Refining a nanobody against a phosphoribosylaminoimidazole carboxylase C-terminal domain

An arginine sits between a tyrosine and a lysine on a loop of the target, at the heart of a positively charged site. The target is a phosphoribosylaminoimidazole carboxylase C-terminal domain-containing protein from a Flavobacteriales bacterium, possibly just one domain of it, and the binder is a 116-residue nanobody. Nothing here is measured: both the structures and the effects on binding come from computational prediction.

Target sequence: MLNLLGEEGFTGAVKYEGIAEVLARKGVTIHLYGKADTKSYRKMGHVTIVSDTLEDAKDVALQIKKELKVKA

Starting nanobody: EVQLVESGGGLVQAGGSLRLSCAASGSTVSSNETGWYRQAPGKQRVVVASIYSDGEAYYSNSVKGRFTISRDNAKNTVYLQMNSLKPEDTAVYYCWLDEPSGSEYWGQGTQVTVSS

The two are predicted to dock like this:
């Protein structure tokens, strides 16, 4: 499970980047909590990853961290 | 009604330690993100440390290695252990609880003063 955290330096009405790209991946579910505003490191949701191996899940998690951003 | 009550603040010499406590009622610390913010005179309130429902913790760069956030789920209490305190740690420290719904709650604050 990957915590979806507000990007440091962004405060205000939330804007998600990379949702479509991440949802295109098999075995990935995004859970958004519906909070209207973000701030640095606020938990805004989480991502679950189901893969054949732990190593595959770690690689997907690293890629999701690059693609999925919580900004304002 | 959710209430957060901070304690443990005070005056301490540089290099010293303090432990802050935040007793919660009306909501549970184990199910929510909880944390500590601080506000120095004339500054914005900024995050110091957070602990998420899964037990993972975040620390701001200014406190990494010196401060430890923890919780006692049975007492519904969040702690901040502050070691190697510096004068720049002087601030009012606020407990914060954030429910997944987006409802935020704040304590009244507790003063920490670090003298050189």
């Amino acid at each position: 499970m990957l915590n979806l955290l507000g990007e440091e330096g962004f405060t205000g009405a939330v804007k998600y980047e990379g949702i479509a790209e991440v949802l295109a991946r098999k075995g990935v579910t995004i859970h958004l909590y519906g909070k209207a505003d973000t701030k640095s490191y606020r938990k805004m949701g989480h991502v679950t990853i189901v893969s054949d191996t732990l190593e595959d899940a770690k690689d997907v998690a690293l890629q999701i961290k690059k693609e999925l951003k919580v900004k304002a | 009604e959710v209430q957060l009550v901070e304690s443990g603040g005070g005056l301490v010499q540089a290099g010293g330690s303090l432990r802050l406590s935040c007793a919660a009622s009306g909501s549970t610390v184990s199910s929510n993100e909880t944390g500590w913010y601080r506000q120095a005179p004339g500054k914005q309130r900024v995050v110091v440390a957070s602990i998420y429902s899964d037990g993972e913790a975040y620390y701001s760069n200014s406190v990494k290695g010196r401060f430890t956030i923890s919780r006692d789920n049975a007492k519904n209490t969040v702690y901040l252990q502050m070691n190697s305190l510096k004068p720049e740690d002087t601030a009012v420290y606020y407990c914060w609880l954030d429910e997944p719904s987006g409802s935020e709650y704040w304590g009244q604050g507790t003063q920490v003063t670090v003298s050189s």

Residues are numbered sequentially along each chain, with no antibody numbering scheme. The arginine is target R42, and K35, K39, Y41 and K43 lie on loops around it, with N3 and L5 on a nearby strand. The nanobody's CDR3 meets target K35, K39 and R42, its CDR1 rests against R42 and K43, and its CDR2 reaches M1, N3, L5, Y41 and K43. Each candidate is made from, and compared with, the best design so far, called the baseline.

The first candidate, D98->N in CDR3, is a poorer predicted binder. Binder D98 lies against target R42 and forms salt bridges with it and with K35. Asparagine has a similar shape but no charge, so losing those bridges is a plausible cause, although the candidate cannot be placed reliably on the target. D98 stays.

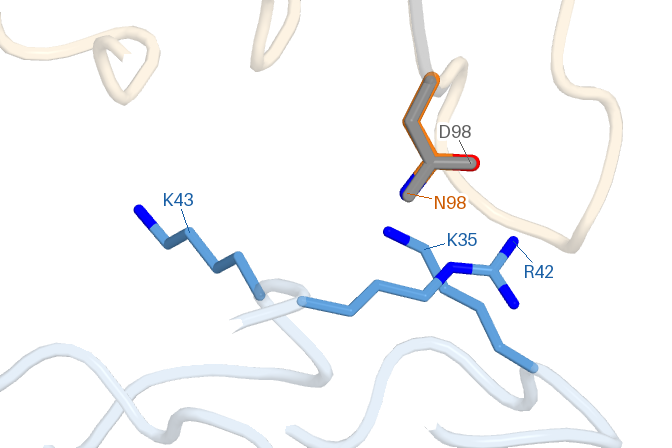
D98->N is overlaid on the earlier design's pose, with the old side chain in gray, the new one in orange, and target K35, R42 and K43 in blue. These views use one predicted model apiece and draw its polar contacts as dashes; the text counts only contacts that most of the models share.

Y58->R, in CDR2, is predicted to strengthen binding greatly. The tyrosine rests against target Y41, and the arginine keeps that contact while also reaching target L5. Its long, flexible side chain may fit here more easily than a rigid ring, even though it brings positive charge to a basic site. This candidate becomes the baseline.

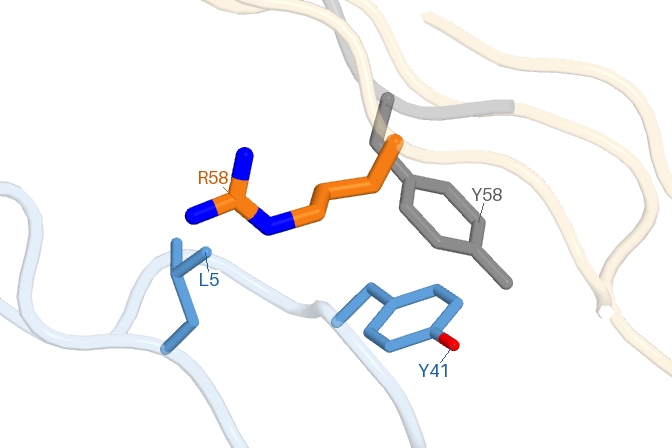
Y58->R is shown with target L5 and Y41.

With Y52->L, also in CDR2, the design comes out behind in the prediction. Binder Y52 sits against target L5 and K43 and hydrogen bonds to the backbone of Y41. Leucine touches target N3, L5 and K43, but its side chain cannot form a hydrogen bond, which suggests that nonpolar contact alone serves this spot less well. The substitution is dropped.

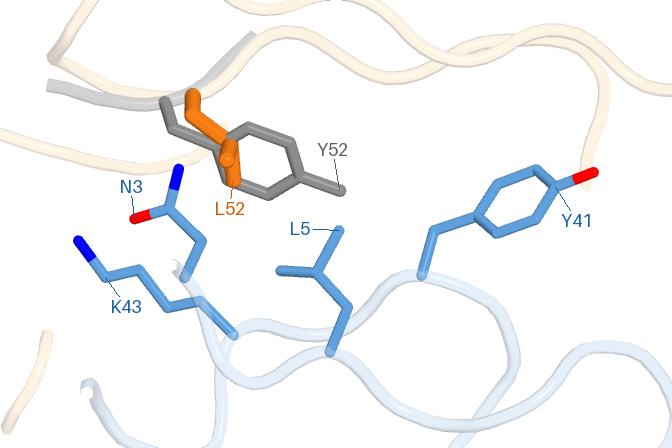
Y52->L appears among target N3, L5, Y41 and K43.

S103->A leaves predicted binding about the same. Neither side chain at this CDR3 position makes a consistent contact with the target, so the hydroxyl appears to contribute little. The baseline keeps serine.

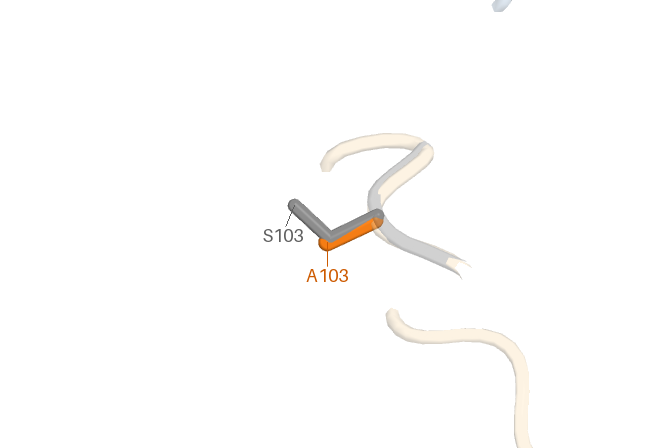
S103->A is shown with no target residue near enough to draw.

The CDR2 candidate D54->H is predicted to bind much worse. In the starting design, binder D54 hydrogen bonds to target N3 and lies against M1. Histidine is bulkier and lacks the negative charge, and either difference could matter, but its modelled placement is too uncertain to show which. D54 is retained.

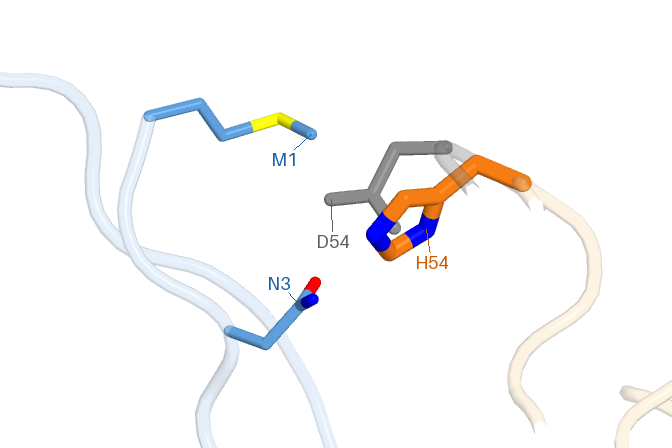
D54->H is shown beside target M1 and N3.

In CDR1, E33->Q is expected to help. The glutamate lies against target R42 and K43 and hydrogen bonds to the K43 backbone. Glutamine keeps that bond and the R42 contact, loses the packing against K43, and adds a hydrogen bond to the backbone of target Y41. An amide can donate as well as accept hydrogen bonds, which probably suits this stretch of backbone. Binder R58 now also sits near the like-charged target K65, a possible cost that does not cancel the gain. Q33 joins the baseline.

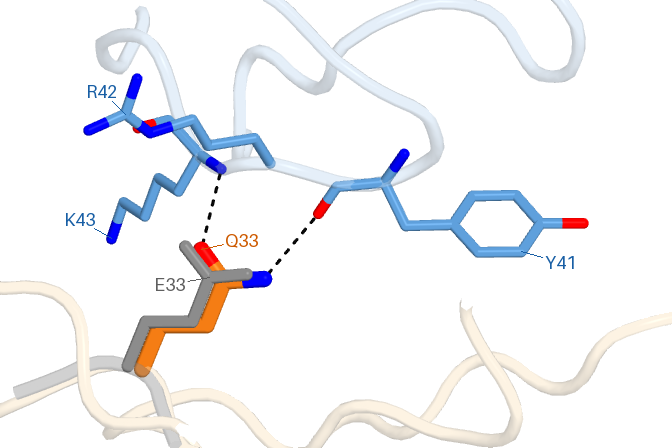
E33->Q is drawn with target Y41, R42 and K43.

Y52->T/S53->D, a pair in CDR2, gives a better predicted binder. Threonine gives up the tyrosine's contacts with target L5 and Y41, stays against K43 and hydrogen bonds to N3. Where binder S53 only grazes target K43, aspartate forms a salt bridge. Nearby, binder D54 gains a salt bridge to the same lysine, binder Q33 packs against it, and binder R58 is no longer close to target K65. Surrounding the lysine with acids is a plausible source of the gain, but neither substitution is tested alone. Both are carried forward.

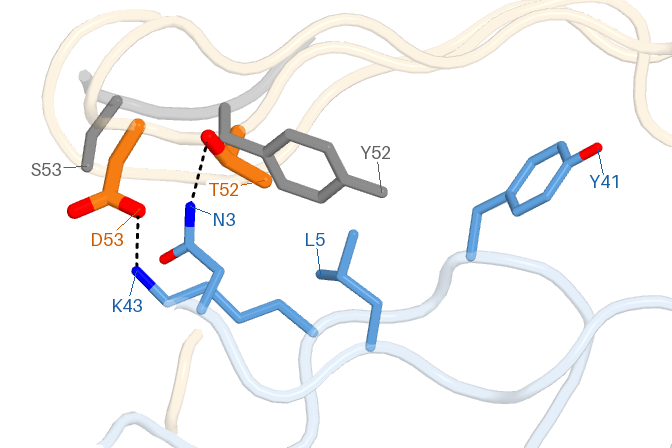
Y52->T/S53->D is shown with target N3, L5, Y41 and K43.

P100->S, in CDR3, comes out about level in the prediction. Proline only brushes target Y33 and K35, whereas serine settles against Y33. The closer contact brings no evident advantage, and P100 stays.

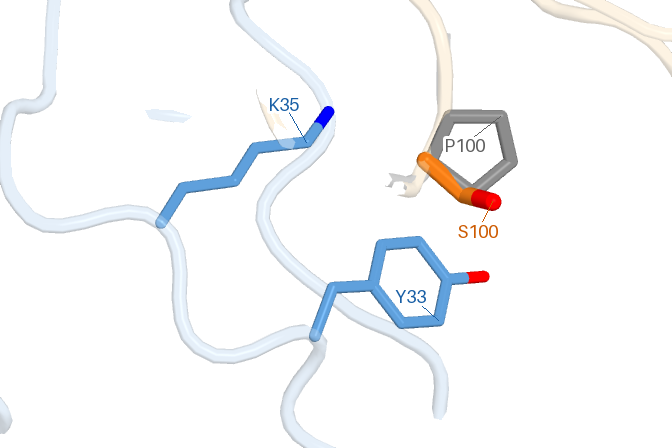
P100->S appears next to target Y33 and K35.

The CDR2 pair A57->I/Y59->S is predicted to bind about as well as the baseline. Binder position 57 has no stable contact with either side chain. Position 59 hydrogen bonds to target Y41 through its own backbone, which probably explains why serine can stand in for tyrosine. A backbone hydrogen bond also appears between binder E99 and target K35, without a net gain. Neither substitution is kept.

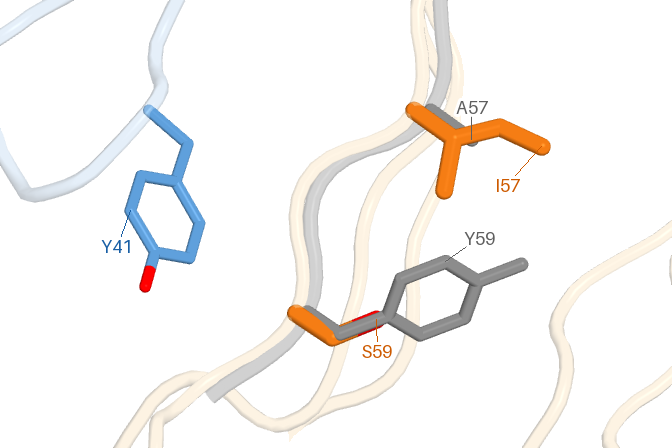
A57->I/Y59->S is shown with target Y41.

R58->S is expected neither to help nor to hurt. Serine still touches target Y41 but loses L5, and the backbone bond from binder E99 to target K35 appears again. This puts the earlier gain at position 58 in a new light: it may owe more to removing tyrosine than to arginine's charge or reach, although the surrounding residues have since changed. The baseline keeps R58.

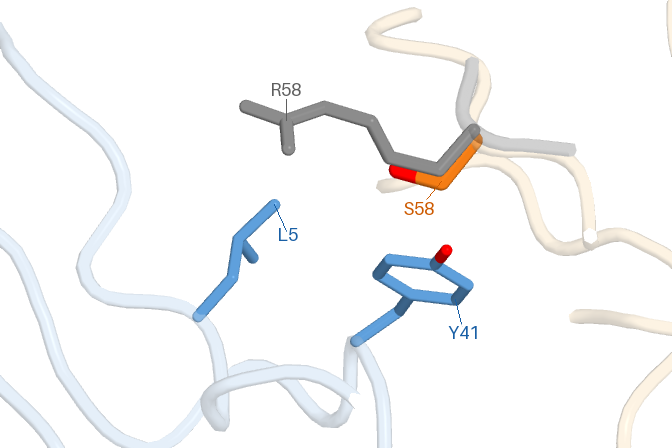
R58->S is drawn beside target L5 and Y41.

E56->I/G102->Y, spanning CDR2 and CDR3, is a far poorer predicted binder. Binder E56 hydrogen bonds to target N3, which isoleucine merely skims. The backbone of binder G102 hydrogen bonds to target R42, while tyrosine there has no lasting contact. The losses spread: binder T52 comes away from target K43, and binder D54 loses both its M1 contact and its K43 salt bridge. Either substitution or both could be responsible, and both are discarded.

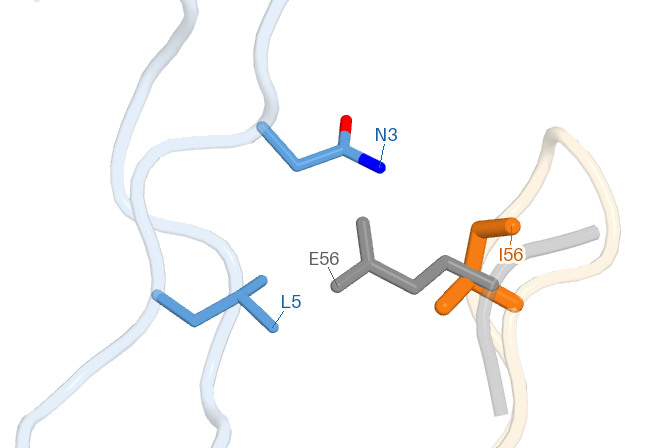
E56->I is shown with target N3 and L5.

Y59->G/G102->P is predicted to weaken binding sharply. Glycine at binder position 59 loses the backbone bond to target Y41 and hardly reaches that residue. Proline at 102 leans on target K35 in place of bonding to R42, and binder E104 loses its packing and salt bridge with R42. Glycine and proline both alter the shapes a backbone can adopt, so either could disturb the fit. The baseline is unchanged.

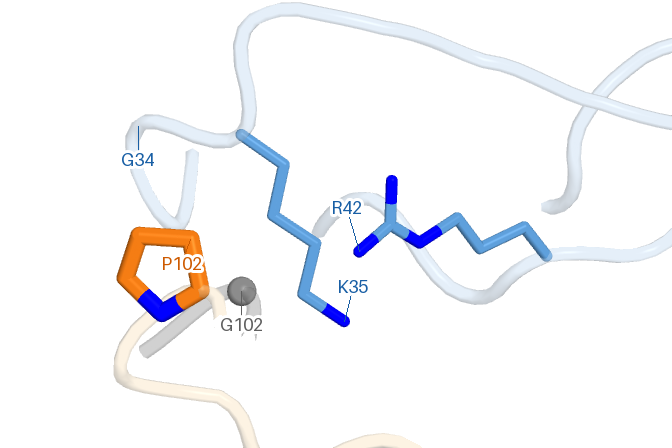
G102->P appears with target G34, K35 and R42.

At the same positions, Y59->K/G102->V comes out behind in the prediction. Lysine preserves the backbone bond to target Y41. Valine loses the bond to target R42, making only glancing contact with it and with G34, and binder E104 again parts from R42. These contacts point toward position 102, where glycine may allow a close approach that larger residues prevent, though no candidate changes it alone. The pair is set aside.

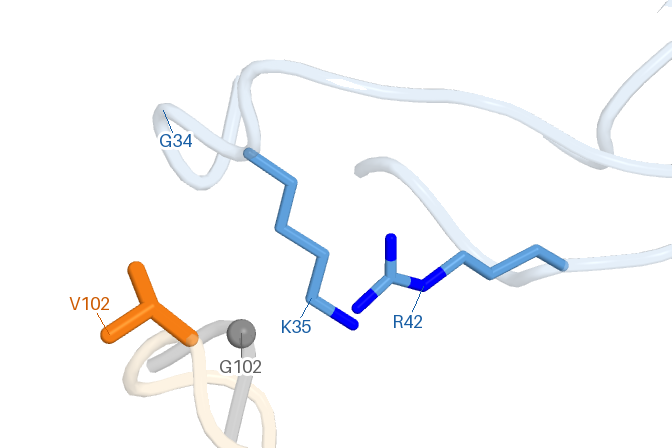
G102->V is drawn near target G34, K35 and R42.

R58->Q makes little difference to predicted binding. Like arginine, glutamine lies against target L5 and Y41. Together with the serine result, this suggests that the position needs no positive charge. R58 remains.

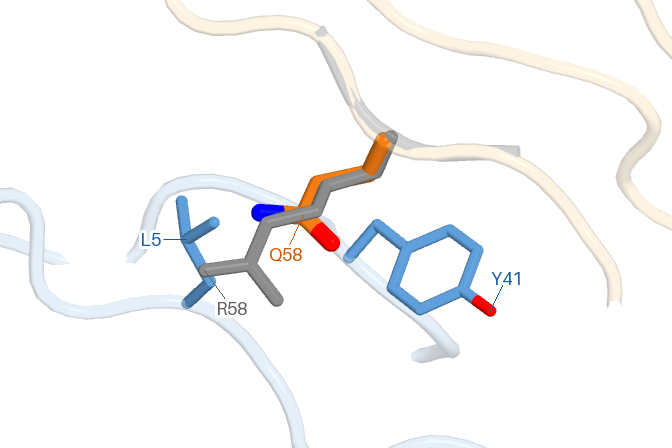
R58->Q is shown alongside target L5 and Y41.

D53->G/E56->H, in CDR2, is expected to hurt. Glycine removes the salt bridge to target K43, and histidine replaces the hydrogen bond to target N3 with a faint touch. Binder T52 also loses its packing against K43, and binder D54 its salt bridge. The backbone bond from binder E99 to target K35 appears but evidently does not compensate. The result fits a role for this acidic cluster without separating the substitutions, and neither is adopted.

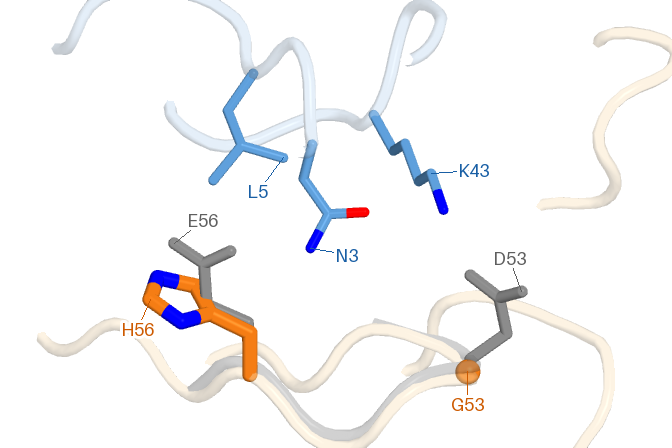
D53->G/E56->H is shown with target N3, L5 and K43.

Q33->E/E56->Q is predicted to bind worse. Glutamate at binder position 33 keeps the contacts with target R42 and K43 but loses the hydrogen bond to the Y41 backbone. Glutamine at 56 still bonds to target N3. Given the earlier single substitution at 33, the reversal is the likelier cause, although losing the charge at 56 may contribute. The baseline stands.

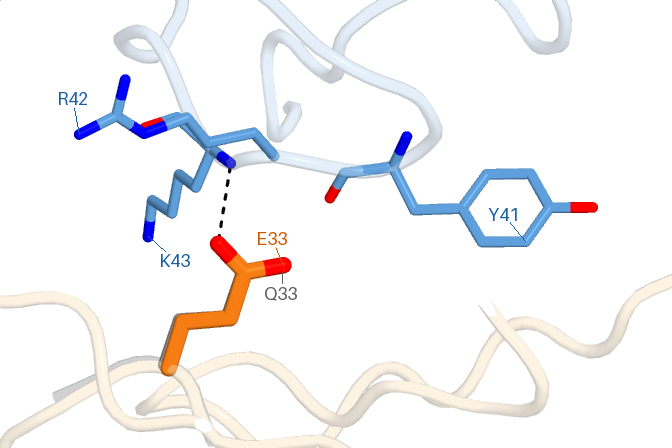
Q33->E appears with target Y41, R42 and K43.

The best design overall carries E33->Q/Y52->T/S53->D/Y58->R. It is a far better predicted binder than the starting nanobody, and its interface is modelled with confidence.

Final nanobody: EVQLVESGGGLVQAGGSLRLSCAASGSTVSSNQTGWYRQAPGKQRVVVASITDDGEARYSNSVKGRFTISRDNAKNTVYLQMNSLKPEDTAVYYCWLDEPSGSEYWGQGTQVTVSS

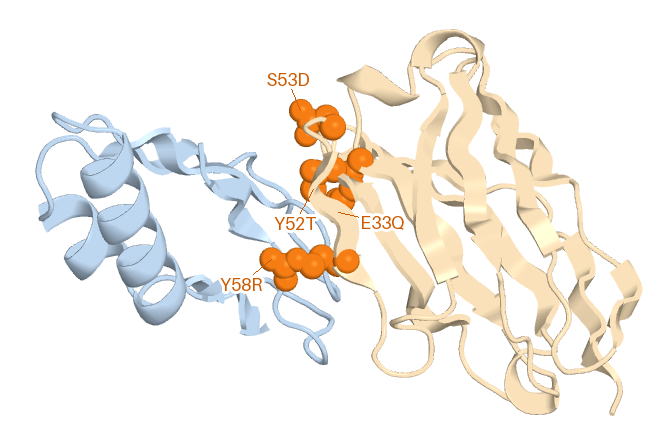
The whole final complex shows the target in pale blue and the binder in pale orange, with side chains that differ from the start as orange spheres.

Against this target, the predictions favor acidic side chains placed where they can pair with the basic loop residues. In CDR3, binder D98 pairs with target K35 and R42, and binder E104 with K39 and R42. In CDR2, binder D53 and D54 meet target K43, while binder T52, D54 and E56 offer hydrogen bonds to target N3. Binder position 33 is the exception to simple charge matching: it bonds to the target's backbone, and glutamine is favored over glutamate. Binder W96 packs against target K39 and R42, and framework Y37 and V47 against target K39 and Y41 respectively, though no candidate tests these residues.

Binder position 58 does about equally well with arginine, glutamine or serine, and the substitutions tried at 57, 100 and 103 are tolerated, as is serine at 59 with its backbone bond intact. The predictions disfavor tyrosine at 58, leucine at 52, histidine at 54 and asparagine at 98, along with combinations that strip CDR2 of its polar contacts with target N3 and K43. They also favor keeping glycine at binder position 102, since every pair that replaces it loses the backbone bond to target R42 and is predicted to bind worse.